A nanobody on a bacterial HTH-like domain, one candidate at a time

Target, an HTH-like domain-containing protein from Bacteria (possibly one domain of it): MNIESASKLLATMYKNAPTGKKVVAIHLFGIKYADEIRNMSTKDITIGAQLPESYKTEINKGINLADYVSVTKDI
Starting binder, a nanobody of 124 residues: QVQLVESGGGLVQAGGSLRLSCAASERIPSNAYMGWFRQAPGKEREFVAAIFLASGSTDYADSVKGRFTISRDNNKNTISLQMNSLKPEDTAVYYCAAYRLDYDSDDLDFKYHWGQGTQVTVSS

Computed backbone of the complex, before any changes:
Amino acid sequence: MNIESASKLLATMYKNAPTGKKVVAIHLFGIKYADEIRNMSTKDITIGAQLPESYKTEINKGINLADYVSVTKDI
Amino acid sequence: QVQLVESGGGLVQAGGSLRLSCAASERIPSNAYMGWFRQAPGKEREFVAAIFLASGSTDYADSVKGRFTISRDNNKNTISLQMNSLKPEDTAVYYCAAYRLDYDSDDLDFKYHWGQGTQVTVSS
């Protein structure tokens, strides 16, 4: 996975999430793909997904949560 | 509409070097990529190199790593591709591209703007 494909995946999950679960989708992205994106720029992933740059923080929270939890249901 | 114009292609002997340039007619948004793709006769267009305009981060196809270098001009809408240690298998039409995710597409595909292409021929 590279930054281009990570941005597309994030944008897809965000777009497809129900209203009220948009930030949940960002957290699930960070949890599910933590091992693949941990060494990438989450800022670049966010900007390439055309999301507000501040949402990089929500990706980072998901990456940190991956140490403790896993995704059991796709959104 | 943005137009991309490549220059710098030509004929070169194996082991030689060329530098390609691509000028955009207007500013490309920082959430976009600019890059180089190539197409040899009878083959599909393939990725060569790209730069993410927000960060300047670069990526390369494995076949060109260590030989090709993509760069951009900070004061202009121009990218370049320095091609060193050229091989006959590098022979292709090289296309400049600018691209980003297209939120109007159903599959969130990348929308590409392409240049006209410039021929690079590497003789043995």
């Amino acid at each position: 996975m590279n930054i281009e494909s990570a941005s597309k995946l994030l944008a897809t999950m965000y777009k497809n999430a129900p209203t009220g679960k948009k930030v949940v989708a960002i957290h699930l992205f960070g949890i599910k793909y933590a091992d693949e994106i941990r060494n990438m720029s989450t800022k670049d992933i966010t900007i390439g997904a055309q999301l507000p740059e501040s949402y990089k923080t929500e990706i980072n929270k998901g990456i940190n949560l991956a140490d403790y939890v896993s995704v059991t249901k796709d959104i | 509409q943005v137009q991309l114009v490549e220059s710098g292609g030509g004929l070169v002997q194996a082991g030689g070097s060329l530098r390609l340039s691509c000028a955009a007619s207007e500013r490309i948004p920082s959430n976009a990529y600019m890059g180089w793709f190539r197409q040899a006769p009878g083959k599909e267009r393939e990725f060569v190199a790209a730069i993410f305009l927000a960060s300047g981060s670069t990526d390369y196809a494995d076949s060109v790593k260590g030989r090709f270098t993509i760069s951009r001009d900070n004061n202009k809408n121009t990218i370049s591709l320095q091609m060193n240690s050229l091989k006959p298998e590098d022979t292709a039409v090289y296309y400049c591209a600018a691209y980003r995710l297209d939120y109007d597409s159903d599959d969130l595909d990348f929308k590409y703007h392409w240049g006209q292409g410039t021929q690079v021929t590497v003789s043995s």

Residues are numbered sequentially along each chain as shown. The site on the target is mostly helical: I3, E4, S7, K8, A11, T12 and K15, then K43, D44, I47, G48 and A49, and E53. Loop residues N2, Q50 and L51 complete it. It mixes charged residues with small or greasy ones, so a binder has to satisfy both.

In the starting binder, CDR1 places N31 on I47 and Y33 on E4. CDR2 lays F52 over D44, I47 and G48, with A54 on I47 and S55 hydrogen-bonded to D44. CDR3 supplies the rest: Y99 and F110 at E4, L101 and D109 at K8, and Y103 and L108 around A11.

Every structure and outcome here is computed, not measured, and wherever binding is said to change, that is a model's prediction. Each candidate is built on the working design, which at first is the starting binder, and replaces it only if predicted to bind better.

1. I only have budget for variants that improve binding. Does the candidate with F52W and L108V qualify?

Prediction: It doesn't; binding goes down by a large margin, and the working design stays. W52, in CDR2, still covers the target's D44, I47 and G48. In CDR3, V108 keeps A11 and K15 but loses T12. Elsewhere, Y99 loses its hydrogen bond and its packing at E4, while Y33 gains a hydrogen bond to E4's backbone. Losing Y99's contacts probably matters, but the two mutations came together and can't be judged apart.

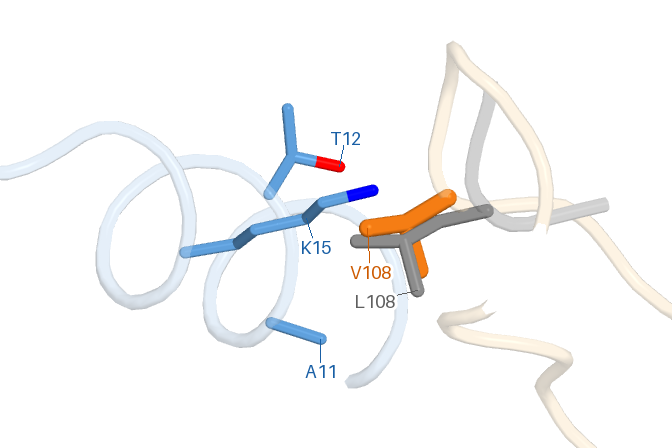
L108V beside target residues A11, T12 and K15, with the old side chain gray, the new one orange and the target's residues blue. Only one of the repeated predictions is pictured each time, with dashes for its possible hydrogen bonds; the text follows the consensus of the predictions, so the two can differ.

2. Would the L101F variant hurt the binder's grip on the target?

Prediction: Yes, it would weaken binding, so L101 stays. This CDR3 residue rests on the target's K8, and its backbone hydrogen-bonds to Q50. F101 keeps both contacts and adds A11. Y103 also gains K15, and S57 gains a hydrogen bond to D44, but L108 loses A11. The bulkier ring may be taking L108's place there. Even so, most of the listed changes are gains, so the contacts don't fully explain the drop.

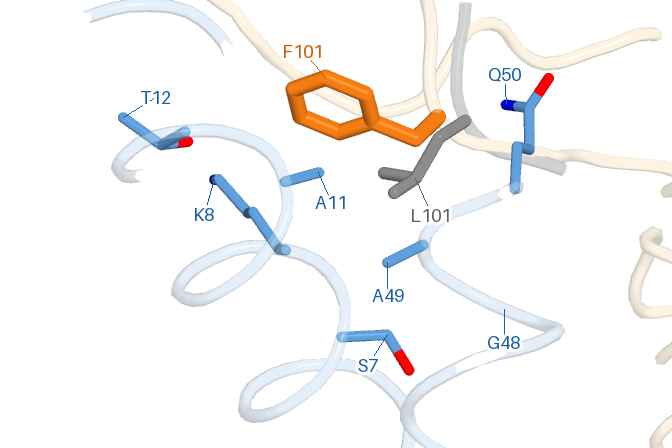
L101F beside target residues S7, K8, A11, T12, G48, A49 and Q50.

3. Would F52Q together with R100T leave the binder binding the target any differently from the working design?

Prediction: Yes, far more weakly, and neither mutation is kept. Q52 gains a hydrogen bond to the backbone of the target's D44 and still touches D44 and I47, but no longer G48. In CDR3, R100 only grazes Q50, and T100 does the same. S57 picks up a hydrogen bond to D44. A likely reason is that a polar chain replaces a greasy aromatic one at 52, though R100T can't be excluded as a contributor.

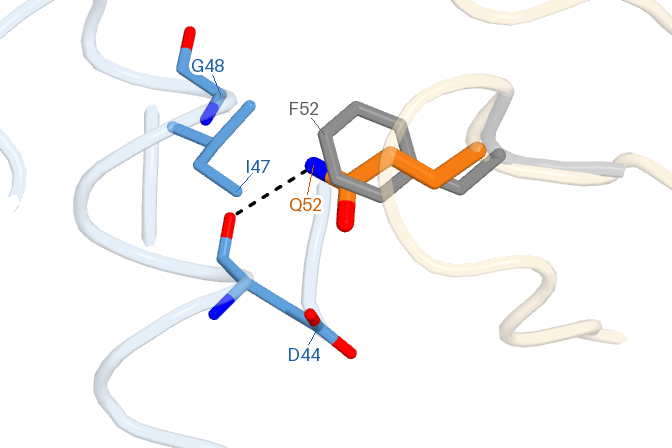
F52Q beside target residues D44, I47 and G48.

4. Where does the Y99F variant stand relative to the working design in binding the target?

Prediction: Behind it, so Y99 stays. In CDR3, Y99 both hydrogen-bonds to and rests against the target's E4. F99 keeps the ring but has no hydroxyl; the hydrogen bond disappears and only a glancing contact remains. The binder's D59 now lies close to E4, acid beside acid, while S57 gains a hydrogen bond to D44. With a single mutation the reading is cleaner: the lost hydroxyl is the probable cause.

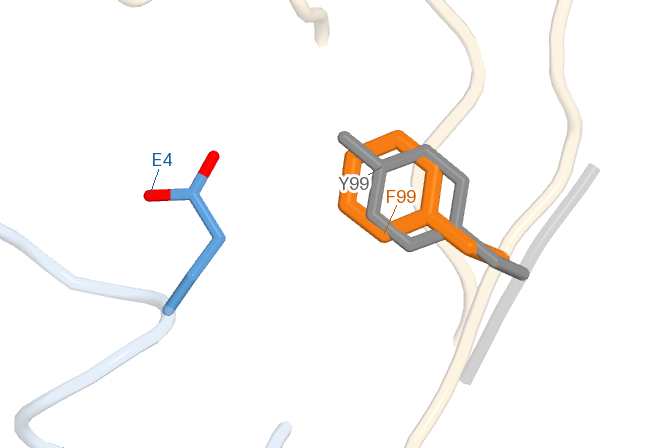
Y99F beside target residue E4.

5. What does the pair L101D and Y103A do to binding?

Prediction: It weakens binding severely, and the working design is unchanged. Before the change, L101 sits on the target's K8, with its backbone bonded to Q50, and Y103 covers A11, A49 and Q50 while its side chain hydrogen-bonds to A49's backbone. For the variant, the model can't settle on a way to dock the binder, so there are no new contacts to compare. Replacing two sizeable side chains with smaller ones may remove too much surface, but nothing here separates the two.

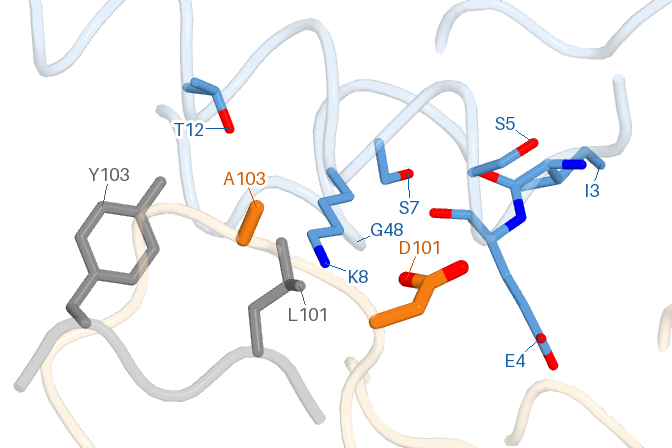
L101D and Y103A, laid onto the earlier design's pose, beside target residues I3, E4, S5, S7, K8, T12 and G48.

6. True or false: the L108Y variant would outperform the working design in binding the target.

Prediction: False, it would underperform, and L108 is kept. This CDR3 leucine nestles against the target's A11, T12 and K15. Y108 holds on to T12 and K15 but loses A11, while L101 gains contact with S7. The larger, more polar side chain may simply suit little A11 less well than leucine does.

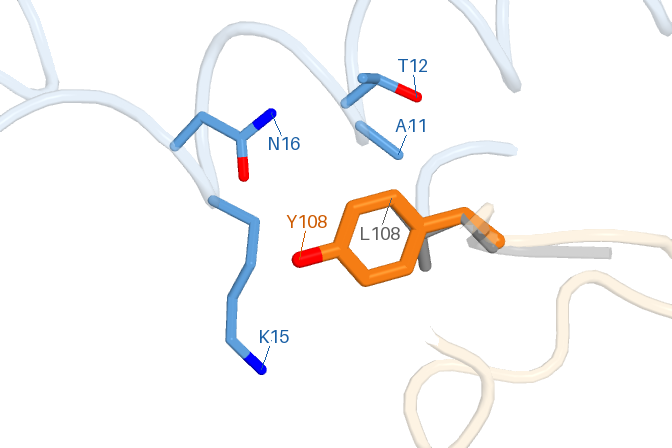
L108Y beside target residues A11, T12, K15 and N16.

7. I only have budget for variants that improve binding. Does Y103F qualify?

Prediction: It doesn't; binding goes down, and Y103 remains. F103, in CDR3, still covers the target's A11, A49 and Q50, just as the tyrosine does. What goes missing is the hydrogen bond from the side chain to A49's backbone. Phenylalanine has no hydroxyl to make it, which is the likeliest reason for the predicted loss.

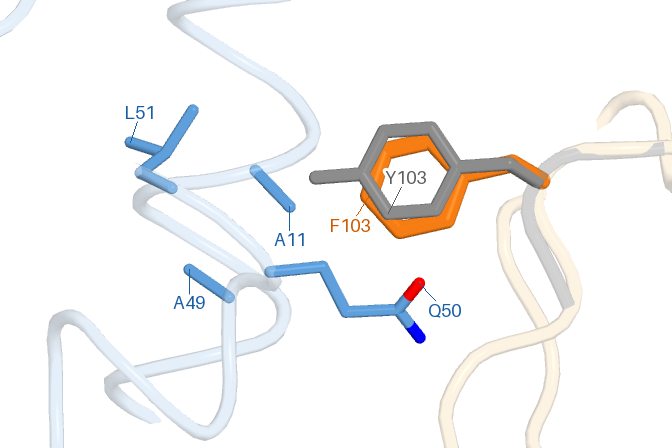
Y103F beside target residues A11, A49, Q50 and L51.

8. Would the variant with A54Y and D106P hurt the binder's grip on the target?

Prediction: No, it would improve it, and both mutations join the working design. In CDR2, A54 touches only the target's I47. Y54 keeps I47, adds K43 and forms a hydrogen bond to E53. In CDR3, D106 merely grazes K15, and P106 has no lasting contact. The gain probably comes from the larger side chain at 54, which offers both a ring and a hydroxyl, but P106 arrived with it and its share is unknown.

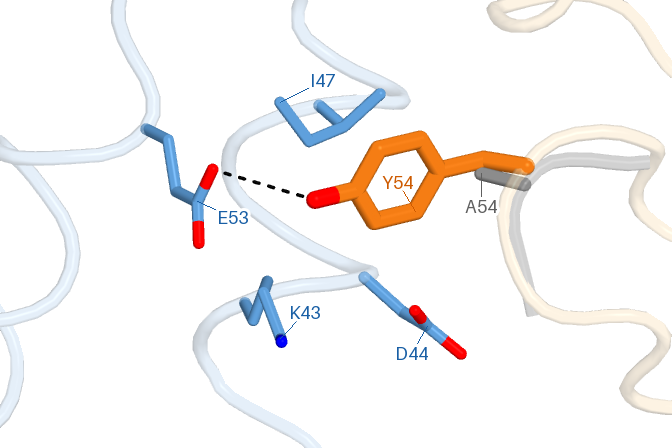
A54Y beside target residues K43, D44, I47 and E53.

9. Would N31S with S55W leave the binder binding the target any differently from the working design?

Prediction: Yes, far more weakly, so N31 and S55 are retained. S31, in CDR1, only skims the target's I47 and Q50. In CDR2, S55's hydrogen bond to D44 gives way to W55 lying on I3, E4 and G48. The whole binder settles differently: Y33 loses E4, F52 loses D44, and Y54 trades K43 for D44, while S57 hydrogen-bonds to E4. A large tryptophan in a small serine's place may force that shift, but the two mutations aren't separated.

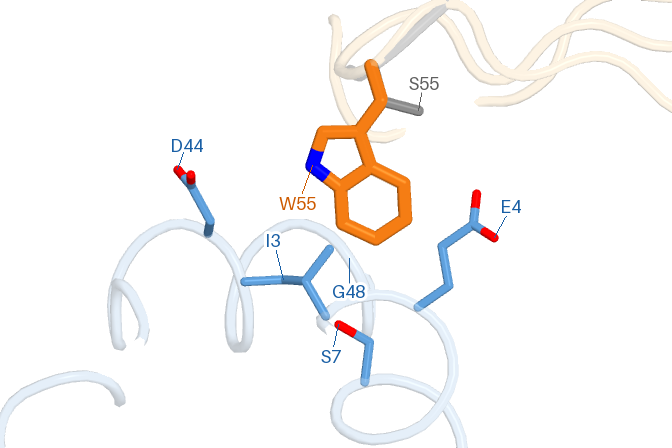
S55W beside target residues I3, E4, S7, D44 and G48, with the old binder laid onto the new pose.

10. Where does the candidate with Y103L and D107R stand relative to the working design in binding the target?

Prediction: Level with it, and a tie changes nothing, so Y103 and D107 stay. Y103 now also makes a backbone hydrogen bond to the target's K15, besides its contacts with A11, A49 and Q50. L103 keeps only Q50. Residue 107 grazes K8 as either aspartate or arginine. So many lost contacts would suggest a drop, especially after Y103F, and the contacts don't explain why none is predicted.

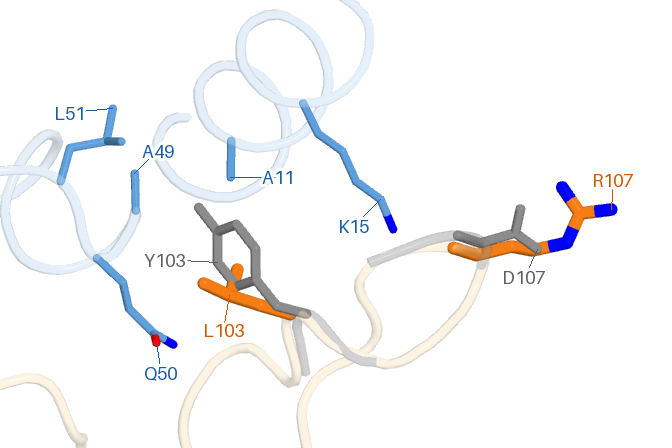
Y103L and D107R beside target residues A11, K15, A49, Q50 and L51.

11. What does the pair Y54L and L101I do to binding?

Prediction: It weakens binding, and the working design keeps Y54 and L101. L54 still sits on the target's I47 but loses K43 and the hydrogen bond to E53. I101 retains K8 and the backbone bond to Q50, and adds S7. S57 gains a hydrogen bond to D44, and D59 gains contact with N2. Leucine has no hydroxyl and can't replace the bond to E53, so position 54 is the likelier source of the loss, though the pair doesn't prove it.

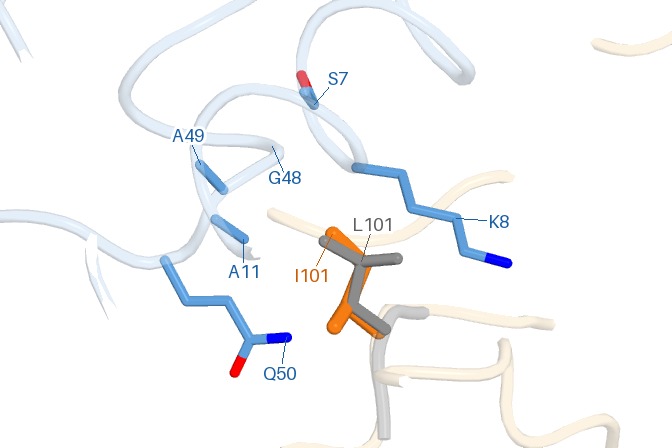
L101I beside target residues S7, K8, A11, G48, A49 and Q50.

12. True or false: the variant with L101F and Y103I would outperform the working design in binding the target.

Prediction: False, it would underperform badly, and nothing is carried forward. F101 makes the same contacts as L101, resting on the target's K8 with a backbone hydrogen bond to Q50. I103 keeps only Q50, losing A11, A49 and both hydrogen bonds. Yet L103 was left with that same single contact in a candidate that tied. The contacts therefore don't account for the size of this drop, and neither mutation can be singled out.

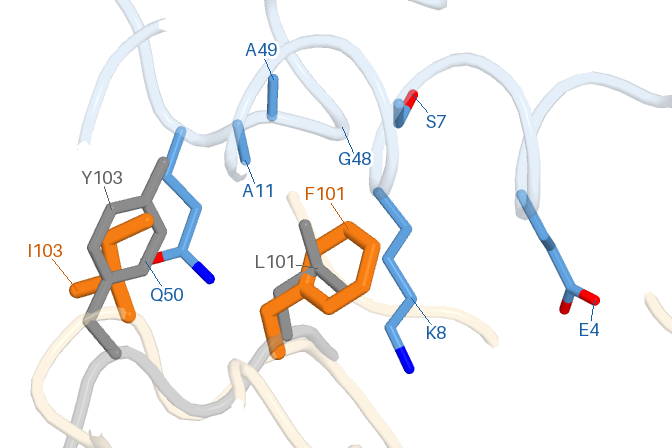
L101F and Y103I beside target residues E4, S7, K8, A11, G48, A49 and Q50.

13. I only have budget for variants that improve binding. Does the candidate with F52H and Y54S qualify?

Prediction: It doesn't; binding falls by a large margin, and F52 and Y54 stay. In the working design these CDR2 neighbors cover the target's K43, D44, I47 and G48, and Y54 bonds to E53. For the variant, no trustworthy docking emerges, so its contacts can't be read. Both mutations put smaller, more polar side chains where large aromatic ones sit, which may cost too much greasy surface.

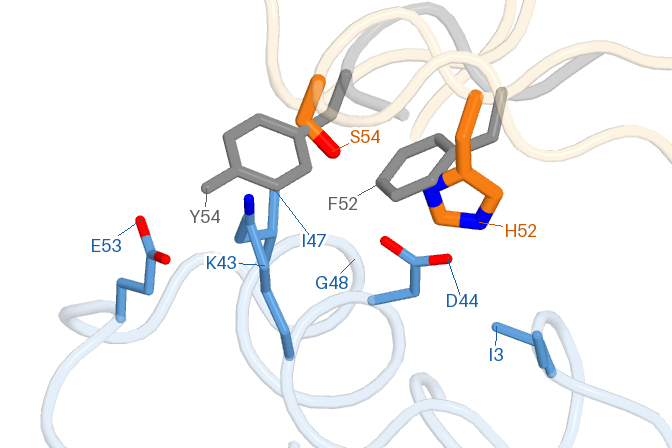
Y54S and F52H beside target residues I3, K43, D44, I47, G48 and E53.

14. Would the Y99L variant hurt the binder's grip on the target?

Prediction: Yes, it would weaken binding greatly, so Y99 holds its place. L99 has no lasting contact with the target, whereas Y99 both packs against E4 and hydrogen-bonds to it. Y33 gains a hydrogen bond to S7 and S57 one to D44, but D59 again ends up near the like-charged E4. Leucine lacks both ring and hydroxyl, which plausibly explains why this drop is larger than the one predicted for Y99F.

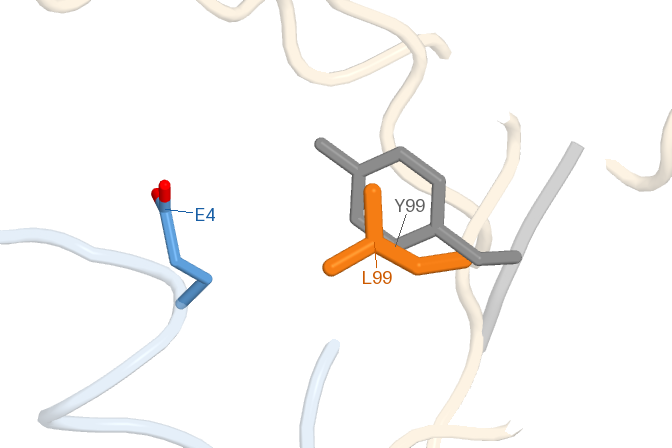
Y99L beside target residue E4.

15. Would Y33W leave the binder binding the target any differently from the working design?

Prediction: Yes, more strongly, and W33 enters the working design. In CDR1, Y33 touches only the target's E4, while W33 spreads over I3, E4 and G48. F110 also gains K8, at the cost of Y103's contact with A11. This mutation stands alone, so the predicted gain belongs to it, probably because the larger aromatic surface covers more of the target.

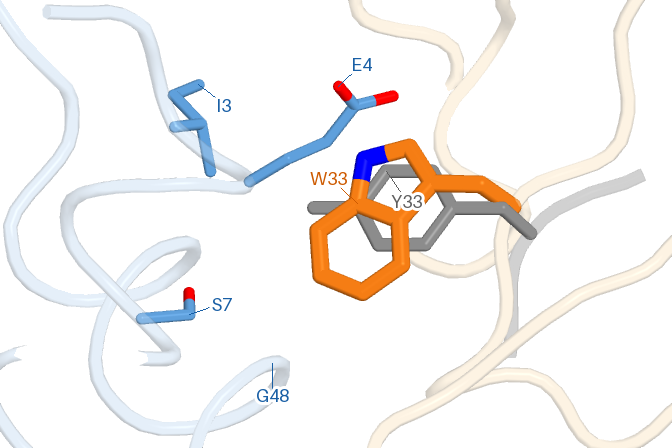
Y33W beside target residues I3, E4, S7 and G48.

16. Where does the variant with S55Y and L108P stand relative to the working design in binding the target?

Prediction: Far behind it, and both mutations are dropped. S55 hydrogen-bonds to the target's D44, and L108 rests on A11 and T12. With the changes, the model finds no reliable placement for the binder, so there are no contacts to explain the result. A bulky tyrosine may crowd the spot a small serine fills, but L108P could be equally responsible.

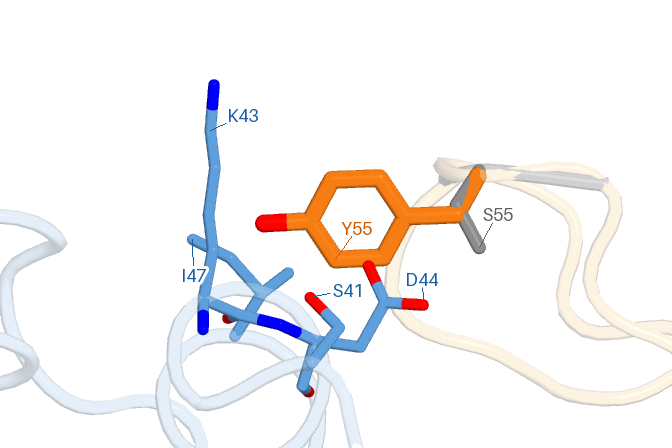
S55Y, laid onto the earlier design's pose, beside target residues S41, K43, D44 and I47.

The working design at this point is the overall best: the starting binder plus Y33W, A54Y and D106P, predicted to bind far better than the start.

Final design: QVQLVESGGGLVQAGGSLRLSCAASERIPSNAWMGWFRQAPGKEREFVAAIFLYSGSTDYADSVKGRFTISRDNNKNTISLQMNSLKPEDTAVYYCAAYRLDYDSPDLDFKYHWGQGTQVTVSS

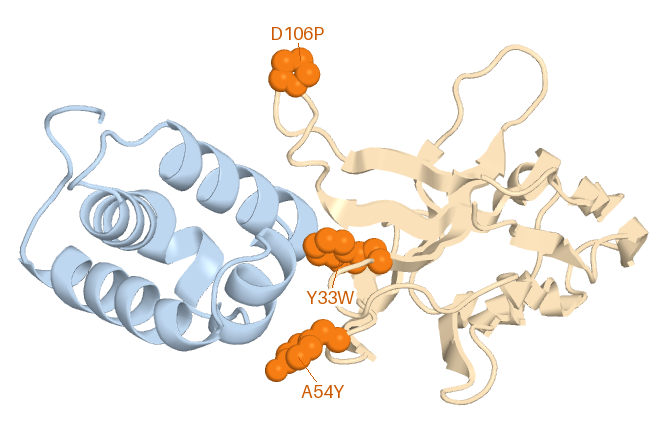
The whole final complex, target pale blue and binder pale orange, with the side chains that differ from the start as orange spheres.

What does this target want from a binder? At E4, the predictions favor a tyrosine at 99, with both ring and hydroxyl: phenylalanine is predicted to be worse and leucine much worse. Beside it, tryptophan at 33 is favored for its reach across I3, E4 and G48.

Around D44, I47 and G48, they favor keeping phenylalanine at 52. Tryptophan, glutamine and histidine all came with large predicted losses, though each had a partner mutation. At 54, tyrosine looks best, reaching K43 and I47, while leucine and serine appeared only in weaker pairs. At 55, small serine bonded to D44 is the safer choice, since tryptophan and tyrosine both appeared in much weaker pairs.

Along K8, A11 and T12, leucine is favored at 101 and 108. Phenylalanine at 101 and tyrosine at 108 are each predicted to be worse on their own; the other replacements there lost in pairs. D109's salt bridge with K8 is worth keeping on charge grounds, though it was never tested. Position 103 is unsettled: tyrosine is the cautious choice, but leucine tied when paired with D107R.

What to avoid, then, is stripping the hydroxyl from Y99, trading the aromatics at 52 and 54 for small polar side chains, and forcing bulk into position 55. Counting contacts alone is also risky, because L101F gained several and was still predicted to bind less well.